Engineer: The target is the ribonuclease P protein component from Geotalea uraniireducens: MKQFAFPKYERLLKRSEFVQFTNARQRIHTAHFILLWTHTEDSTLKIGITVSRKVGNSVIRNRVKRLVREFYRLNKSRFVMAHYNIIAKKGAEQLDFQRLSRELANVLERLHK

The starting design is a 73-residue minibinder: QSELEIVEEIIMKILIRLMELGQVDFEYIDEEGEEGEEEEEGEEETEESEELHDLYERALDRYDKLEEEIEAQ

Computed backbone of the complex, before any changes:
Amino acid sequence: MKQFAFPKYERLLKRSEFVQFTNARQRIHTAHFILLWTHTEDSTLKIGITVSRKVGNSVIRNRVKRLVREFYRLNKSRFVMAHYNIIAKKGAEQLDFQRLSRELANVLERLHK
Amino acid sequence: QSELEIVEEIIMKILIRLMELGQVDFEYIDEEGEEGEEEEEGEEETEESEELHDLYERALDRYDKLEEEIEAQ
């Protein structure tokens, strides 16, 4: 019997963390992403990535996640201390790192306004 | 409540339901040890998940149109 790789209770926990972003008042839509962010009382930085299966298969979705992680690693000082959910839209799989970085960097500049 | 906010709320509700159906990945990217291979045990597509993906795309299109209308003012 194949074990759930993503057990139901783990999906419920991730759902509750995801749902908290529905109350976010700060949101930015770009051509390939939706960025939701909210301040927390503890001024911590957490970065989430959301990728629907319509973006592609697991290889493609993991590539998008890796590119977003690389952007974060190279730009972490530019993030305001908040919790973020970066949602990849259909089409994001076509971006190389340079274009993805440009798009997300523009978002970070809007955060500082 | 603006129409833009209503459409975005719809987008989020669809994503939540898709997550419940195993059709959306959500993870914190700093936790990614190396889970990034073929561990997608999401549910197979159903009529419900196909309808939700269609609604999701239409809601995203609606959002983009509303945003363009606001910027054109």

How does it sit?

Analyst: Its first helix lies against target Phe18, Thr22 and Arg27. Its strand pairs backbone to backbone with target Ile47, Ile49 and Val51, and an acidic loop leads to a second helix near target His29, Lys89 and Lys90. Every structure and outcome here is computed, not measured.

Engineer: Binder Glu39, in the acidic loop, has no stable target contact. Should I expect p.Glu39Lys to change binding?

Analyst: Predicted binding stays intact. Lys39 finds no steady partner either, which probably explains why reversing the charge matters little. The starting design remains the incumbent.

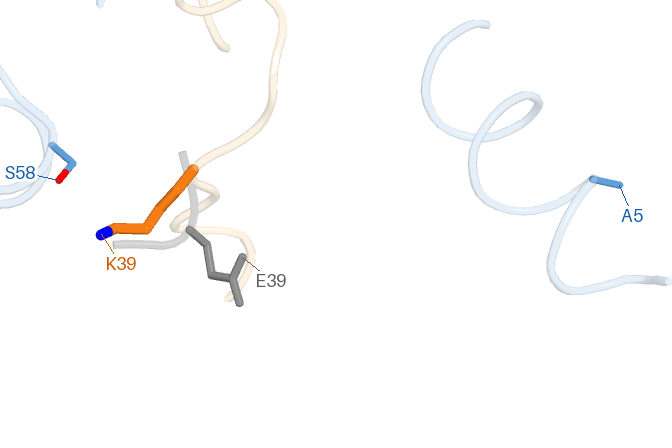
The p.Glu39Lys site with target Ala5 and Ser58, with the old side chain gray, the new one orange and target residues blue. Throughout, dashed lines are the polar contacts of just the one model drawn; only those that persist from model to model count as bonds in the text.

Engineer: Binder Glu5 grazes target Arg27, Gln23 packs and backbone-bonds with target Arg53, and Glu32 has no steady partner. What would you anticipate from p.Glu5Arg + p.Gln23Asp + p.Glu32Lys?

Analyst: A predicted decline. Asp23 forms a salt bridge with target Arg53, but Arg5 and Lys32 hold nothing and the pose shifts. Added positive charge may suit this basic surface poorly, though no substitution is isolated.

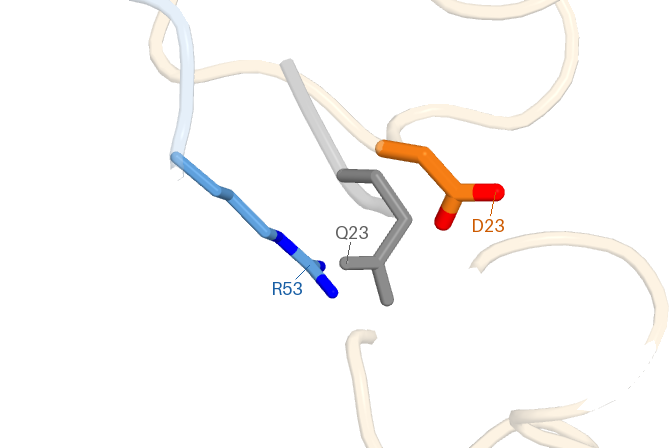
The p.Gln23Asp site with target Arg53.

Engineer: Binder Leu15 and Ile16 pack around target Phe18, and strand residue Ile29 against target Ile47, Ile49, Arg69 and Tyr72. Any penalty from p.Leu15Met + p.Ile16Val + p.Ile29Leu?

Analyst: None predicted, and no bonus. Met15 loses target Ile87 and Val16 loses target Thr22, while Leu29 adds target Val68. All remain hydrophobic, which plausibly preserves the fit.

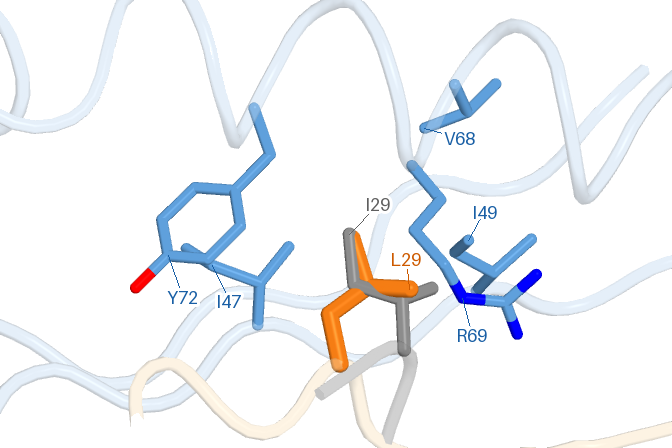
The p.Ile29Leu site with target Ile47, Ile49, Val68, Arg69 and Tyr72.

Engineer: Binder Met19 rests on target Lys14, Arg15 and Phe18, while Asp25 pairs with target Val51 and salt-bridges target Arg61 and Lys65. Could p.Met19Lys + p.Asp25Glu boost binding?

Analyst: Yes, the prediction improves, and this becomes the incumbent. Lys19 touches only target Phe18, and Glu25 keeps the same partners. Its longer reach might ease the salt bridges, but the contacts don't explain the gain.

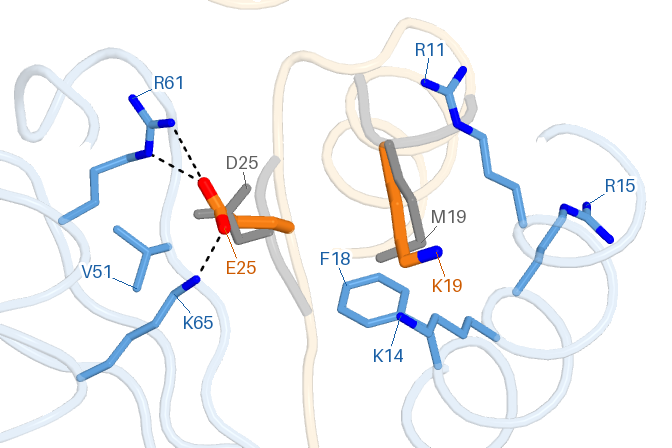
The p.Asp25Glu and p.Met19Lys sites with target Arg11, Lys14, Arg15, Phe18, Val51, Arg61 and Lys65.

Engineer: Binder Glu57, on the second helix, just brushes target Lys90. Does p.Glu57Asp do anything?

Analyst: Not really; it is predicted neutral. Asp57 gains a salt bridge with target Lys90, but exposed ion pairs compete with water and may add little.

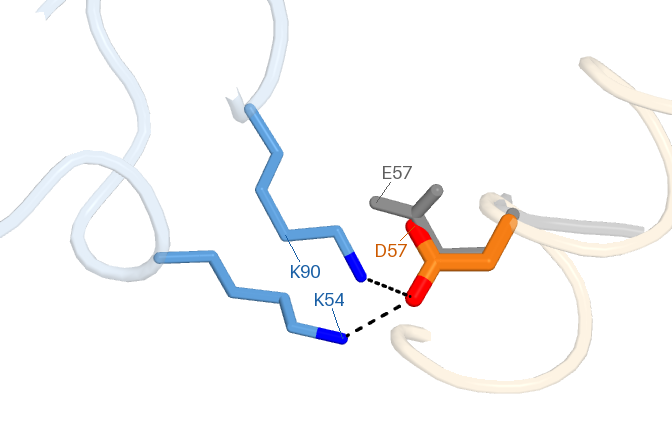
The p.Glu57Asp site with target Lys54 and Lys90.

Engineer: Binder Glu8 lies against target Arg27 and hydrogen-bonds to target His29, which binder Tyr63 also touches. Glu40 skims target Arg53. Should I expect p.Glu8Pro + p.Glu40Met + p.Tyr63Ser to change binding?

Analyst: Yes, much for the worse in the prediction. Met40 packs against target Arg53 and Ser63 hydrogen-bonds to target Arg27 and His29, but Pro8 loses the histidine. Proline may also strain the first helix, though the blame can't be divided.

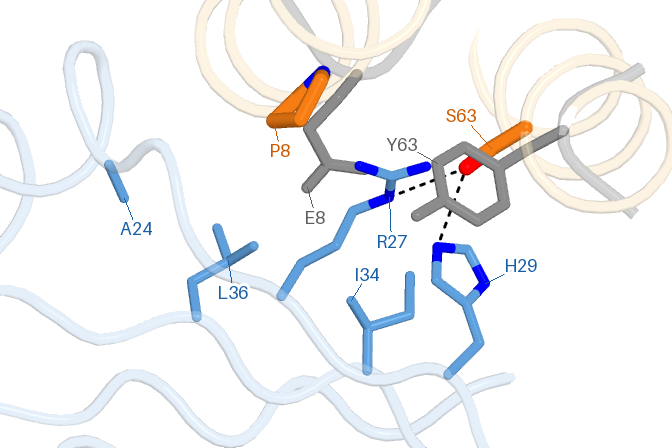
The p.Glu8Pro and p.Tyr63Ser sites with target Ala24, Arg27, His29, Ile34 and Leu36.

Engineer: What would you anticipate from p.Tyr63Pro alone, replacing the ring that rests on target His29?

Analyst: A steep predicted decline. Pro63 makes no lasting contact, the pose moves and the binder's strand loses some packing. Proline lacks the backbone hydrogen a helix needs, so distortion may compound the loss of the ring.

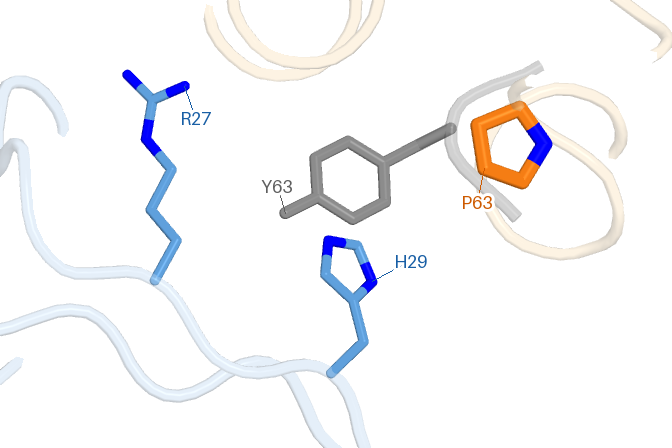
The p.Tyr63Pro site with target Arg27 and His29.

Engineer: Binder Glu5, Glu8 and Tyr63 all border target Arg27 or His29. Any penalty from p.Glu5Leu + p.Glu8Phe + p.Tyr63Phe?

Analyst: Yes, a heavy predicted penalty. Leu5 still only grazes target Arg27, and Phe63 keeps target His29. Phe8 packs against target Arg27 and Leu36 but loses the hydrogen bond. This patch may need polar partners, though the three changes are confounded.

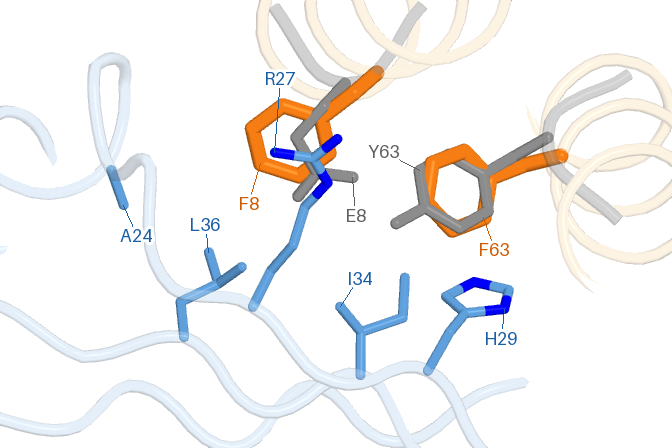
The p.Glu8Phe and p.Tyr63Phe sites with target Ala24, Arg27, His29, Ile34 and Leu36.

Engineer: Binder Phe26 nestles among target Phe18, Phe21, Gly48 and Asn85, while Leu60 lightly touches target His29 and Ile34. Could p.Phe26Leu + p.Leu60Phe boost binding?

Analyst: No, predicted binding falls sharply. Phe60 packs against target Ile34, while Leu26 trades the old partners for target Leu13 and Thr50. Losing an aromatic ring from that hollow is a plausible cause, though Phe60 could contribute.

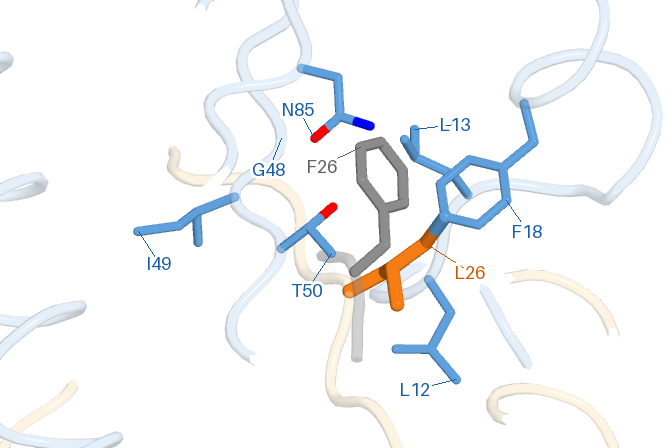
The p.Phe26Leu site with target Leu12, Leu13, Phe18, Gly48, Ile49, Thr50 and Asn85.

Engineer: Binder Gly22, just before the strand, hydrogen-bonds through its backbone to target Arg53. Does p.Gly22Glu do anything?

Analyst: Little, by prediction. Glu22 only brushes target Arg53, and gains and losses elsewhere seem to cancel.

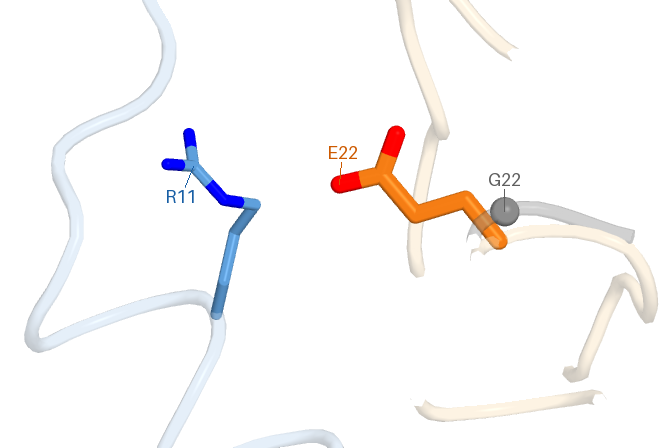
The p.Gly22Glu site with target Arg11.

Engineer: Binder Ile11 sits at the fringe of target His29 and Ile34, and Glu25 bridges target Arg61 and Lys65. Should I expect p.Ile11Asn + p.Glu25Trp to change binding?

Analyst: Yes, drastically for the worse: no reliable pose is predicted, so there are no new contacts to read. Tryptophan cannot replace those salt bridges, and asparagine may destabilize the helix; either could be responsible.

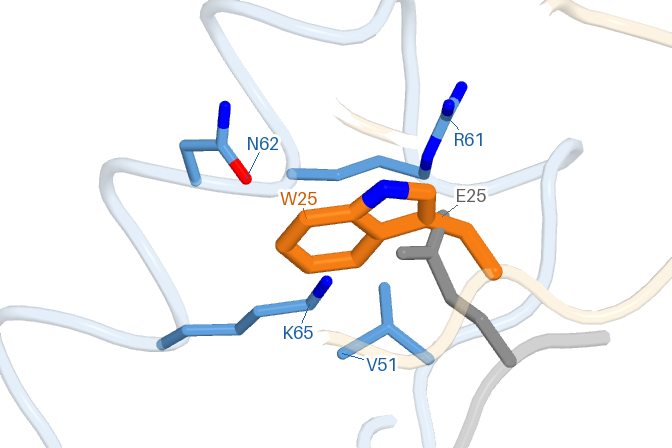
The p.Glu25Trp variant laid onto the incumbent's pose, with target Val51, Arg61, Asn62 and Lys65.

Engineer: Binder Asp30, just past the strand, has no consistent partner. What would you anticipate from p.Asp30Asn?

Analyst: Essentially no predicted change. Asn30 hydrogen-bonds to the backbone of target Leu45 and Ile47 and packs against target Lys46, Ile47 and Tyr72. Why that brings no benefit is unclear.

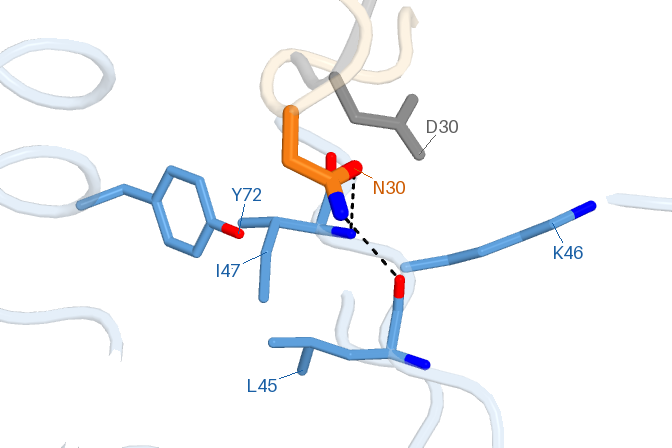
The p.Asp30Asn site with target Leu45, Lys46, Ile47 and Tyr72.

Engineer: Binder Leu4 has no steady target contact, and Gly22 has its backbone bond to target Arg53. Any penalty from p.Leu4Asp + p.Gly22Tyr?

Analyst: Yes, a severe predicted one, with no trustworthy pose. Position 22 tolerates glutamate, so glycine itself seems dispensable. A bulky ring might crowd the turn, or Asp4 might unsettle the binder's fold.

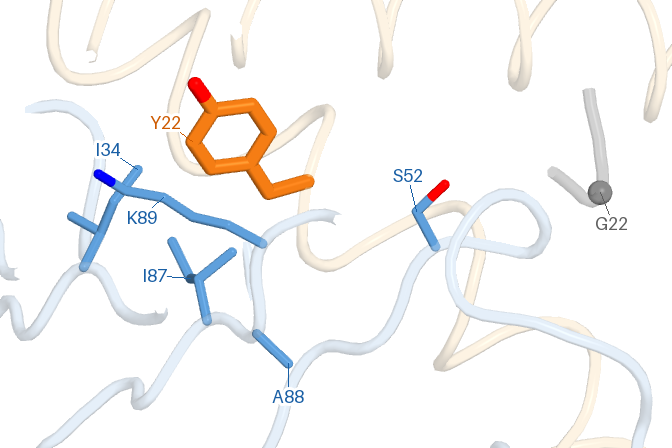
The p.Gly22Tyr variant laid onto the incumbent's pose, with target Ile34, Ser52, Ile87, Ala88 and Lys89.

Engineer: Binder Gly42, in the acidic loop, makes only glancing contact with target Arg53. Could p.Gly42Leu boost binding?

Analyst: Yes, predicted binding rises, and this is the new incumbent. Leu42 packs against target Arg53 and Arg61. Arginine has a hydrocarbon stem beneath its charged tip, so leucine probably covers surface that glycine cannot, and may steady the loop.

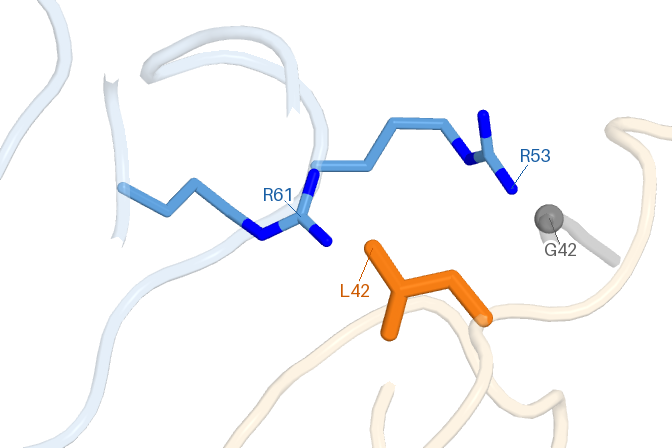
The p.Gly42Leu site with target Arg53 and Arg61.

Engineer: Binder Glu8 now salt-bridges target Arg27 and hydrogen-bonds to target His29. Glu27 pairs with target Ile49 and salt-bridges target Lys65 and Arg69. Does p.Glu8Asp + p.Glu27Ile do anything?

Analyst: Not really; the prediction is level. Asp8 keeps both polar interactions. Ile27 retains the backbone pairing and swaps its salt bridges for packing against target Ile49 and Lys65, suggesting that charge is optional there.

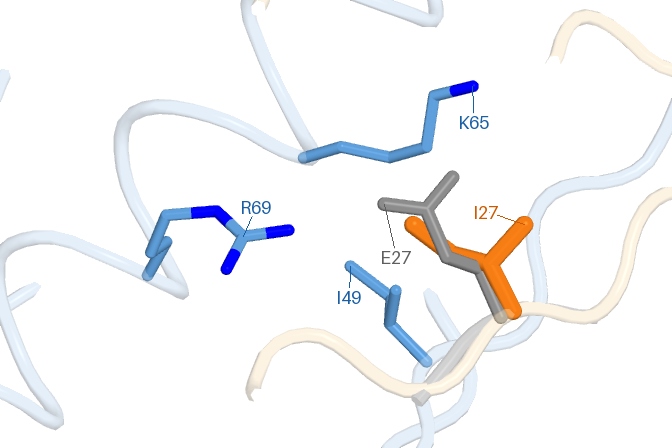
The p.Glu27Ile site with target Ile49, Lys65 and Arg69.

Engineer: Binder Glu8 holds target Arg27 and His29, Leu15 packs against target Phe18 and Ile87, and Glu31's backbone bonds to target Lys76. Should I expect p.Glu8Gln + p.Leu15Arg + p.Glu31Arg to change binding?

Analyst: Yes, predicted binding collapses, leaving no dependable pose. Two acids disappear beside basic target residues and a charge enters a hydrophobic contact. Any of these could hurt.

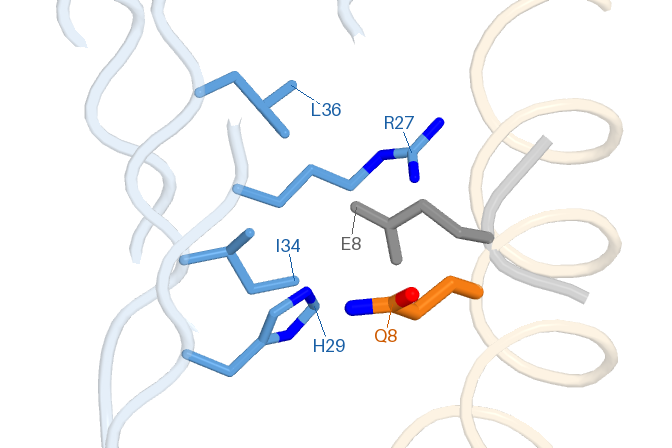
The p.Glu8Gln site with target Arg27, His29, Ile34 and Leu36.

Engineer: Binder Ile16 touches target Phe18, Val19 and Thr22, Leu21 has no steady partner, and Glu27 bridges target Lys65 and Arg69. What would you anticipate from p.Ile16Val + p.Leu21Glu + p.Glu27Val?

Analyst: A predicted improvement, making this the incumbent. Val16 keeps only target Thr22, Glu21 has no stable contact, and Val27 keeps just its backbone bond to target Ile49. Elsewhere, binder Glu9 gains a salt bridge with target Arg27. Valine favors strands and Glu21 adds complementary charge, but no single substitution can take the credit.

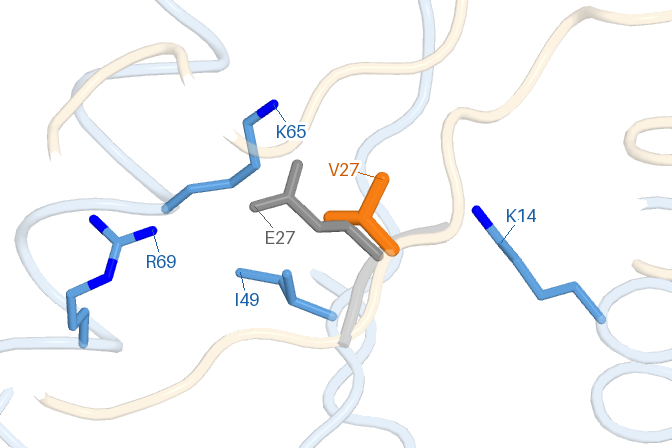
The p.Glu27Val site with target Lys14, Ile49, Lys65 and Arg69.

Engineer: Binder Glu8 still engages target Arg27 and His29, and Gln23 bonds to target Arg53 through backbone and side chain. Any penalty from p.Glu8Ile + p.Gln23Trp?

Analyst: Yes, a large predicted penalty. Ile8 packs against target Arg27 and Leu36 without the polar bonds, Trp23 keeps the backbone bond and leans on target Arg53, and the pose shifts. Every variant lacking an acid at position 8 fares badly, which implicates it, although each carries other substitutions.

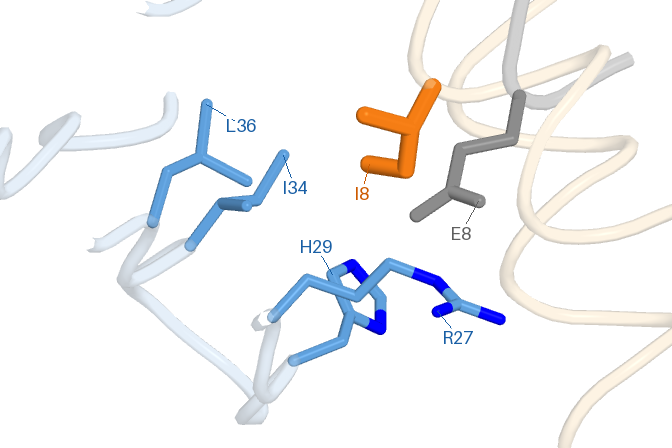
The p.Glu8Ile site with target Arg27, His29, Ile34 and Leu36.

Engineer: Which design comes out best?

Analyst: The incumbent, carrying p.Ile16Val + p.Met19Lys + p.Leu21Glu + p.Asp25Glu + p.Glu27Val + p.Gly42Leu: QSELEIVEEIIMKILVRLKEEGQVEFVYIDEEGEEGEEEEELEEETEESEELHDLYERALDRYDKLEEEIEAQ

It is predicted to bind far better than the start, with a confidently modelled interface.

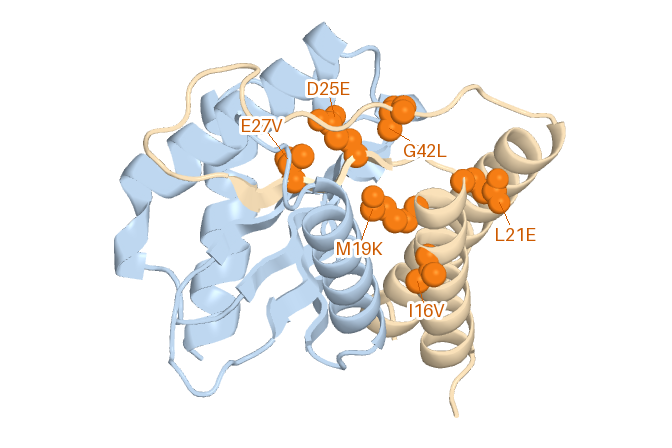
The whole final complex, with the target pale blue, the binder pale orange and side chains that differ from the start as orange spheres.

Engineer: So what does this target want?

Analyst: The predictions favor a strand paired with target Ile47, Ile49 and Val51. Along it, they favor an acid at binder position 25 facing target Arg61 and Lys65, an aromatic at 26 beside target Phe18 and Phe21, and a hydrophobe at 29; position 27 accepts valine or isoleucine. On the binder's helices, they favor an acid at 8 and tyrosine at 63 near target Arg27 and His29, with hydrophobes at 12, 15 and 16. In the loop, they favor leucine at 42 against target Arg53 and Arg61.

They argue against helix prolines and, more tentatively because those substitutions come in groups, against removing the acids at 8 or 25, shrinking Phe26, putting bulky rings at 22 or 23, or adding positive charge at 15 or 31.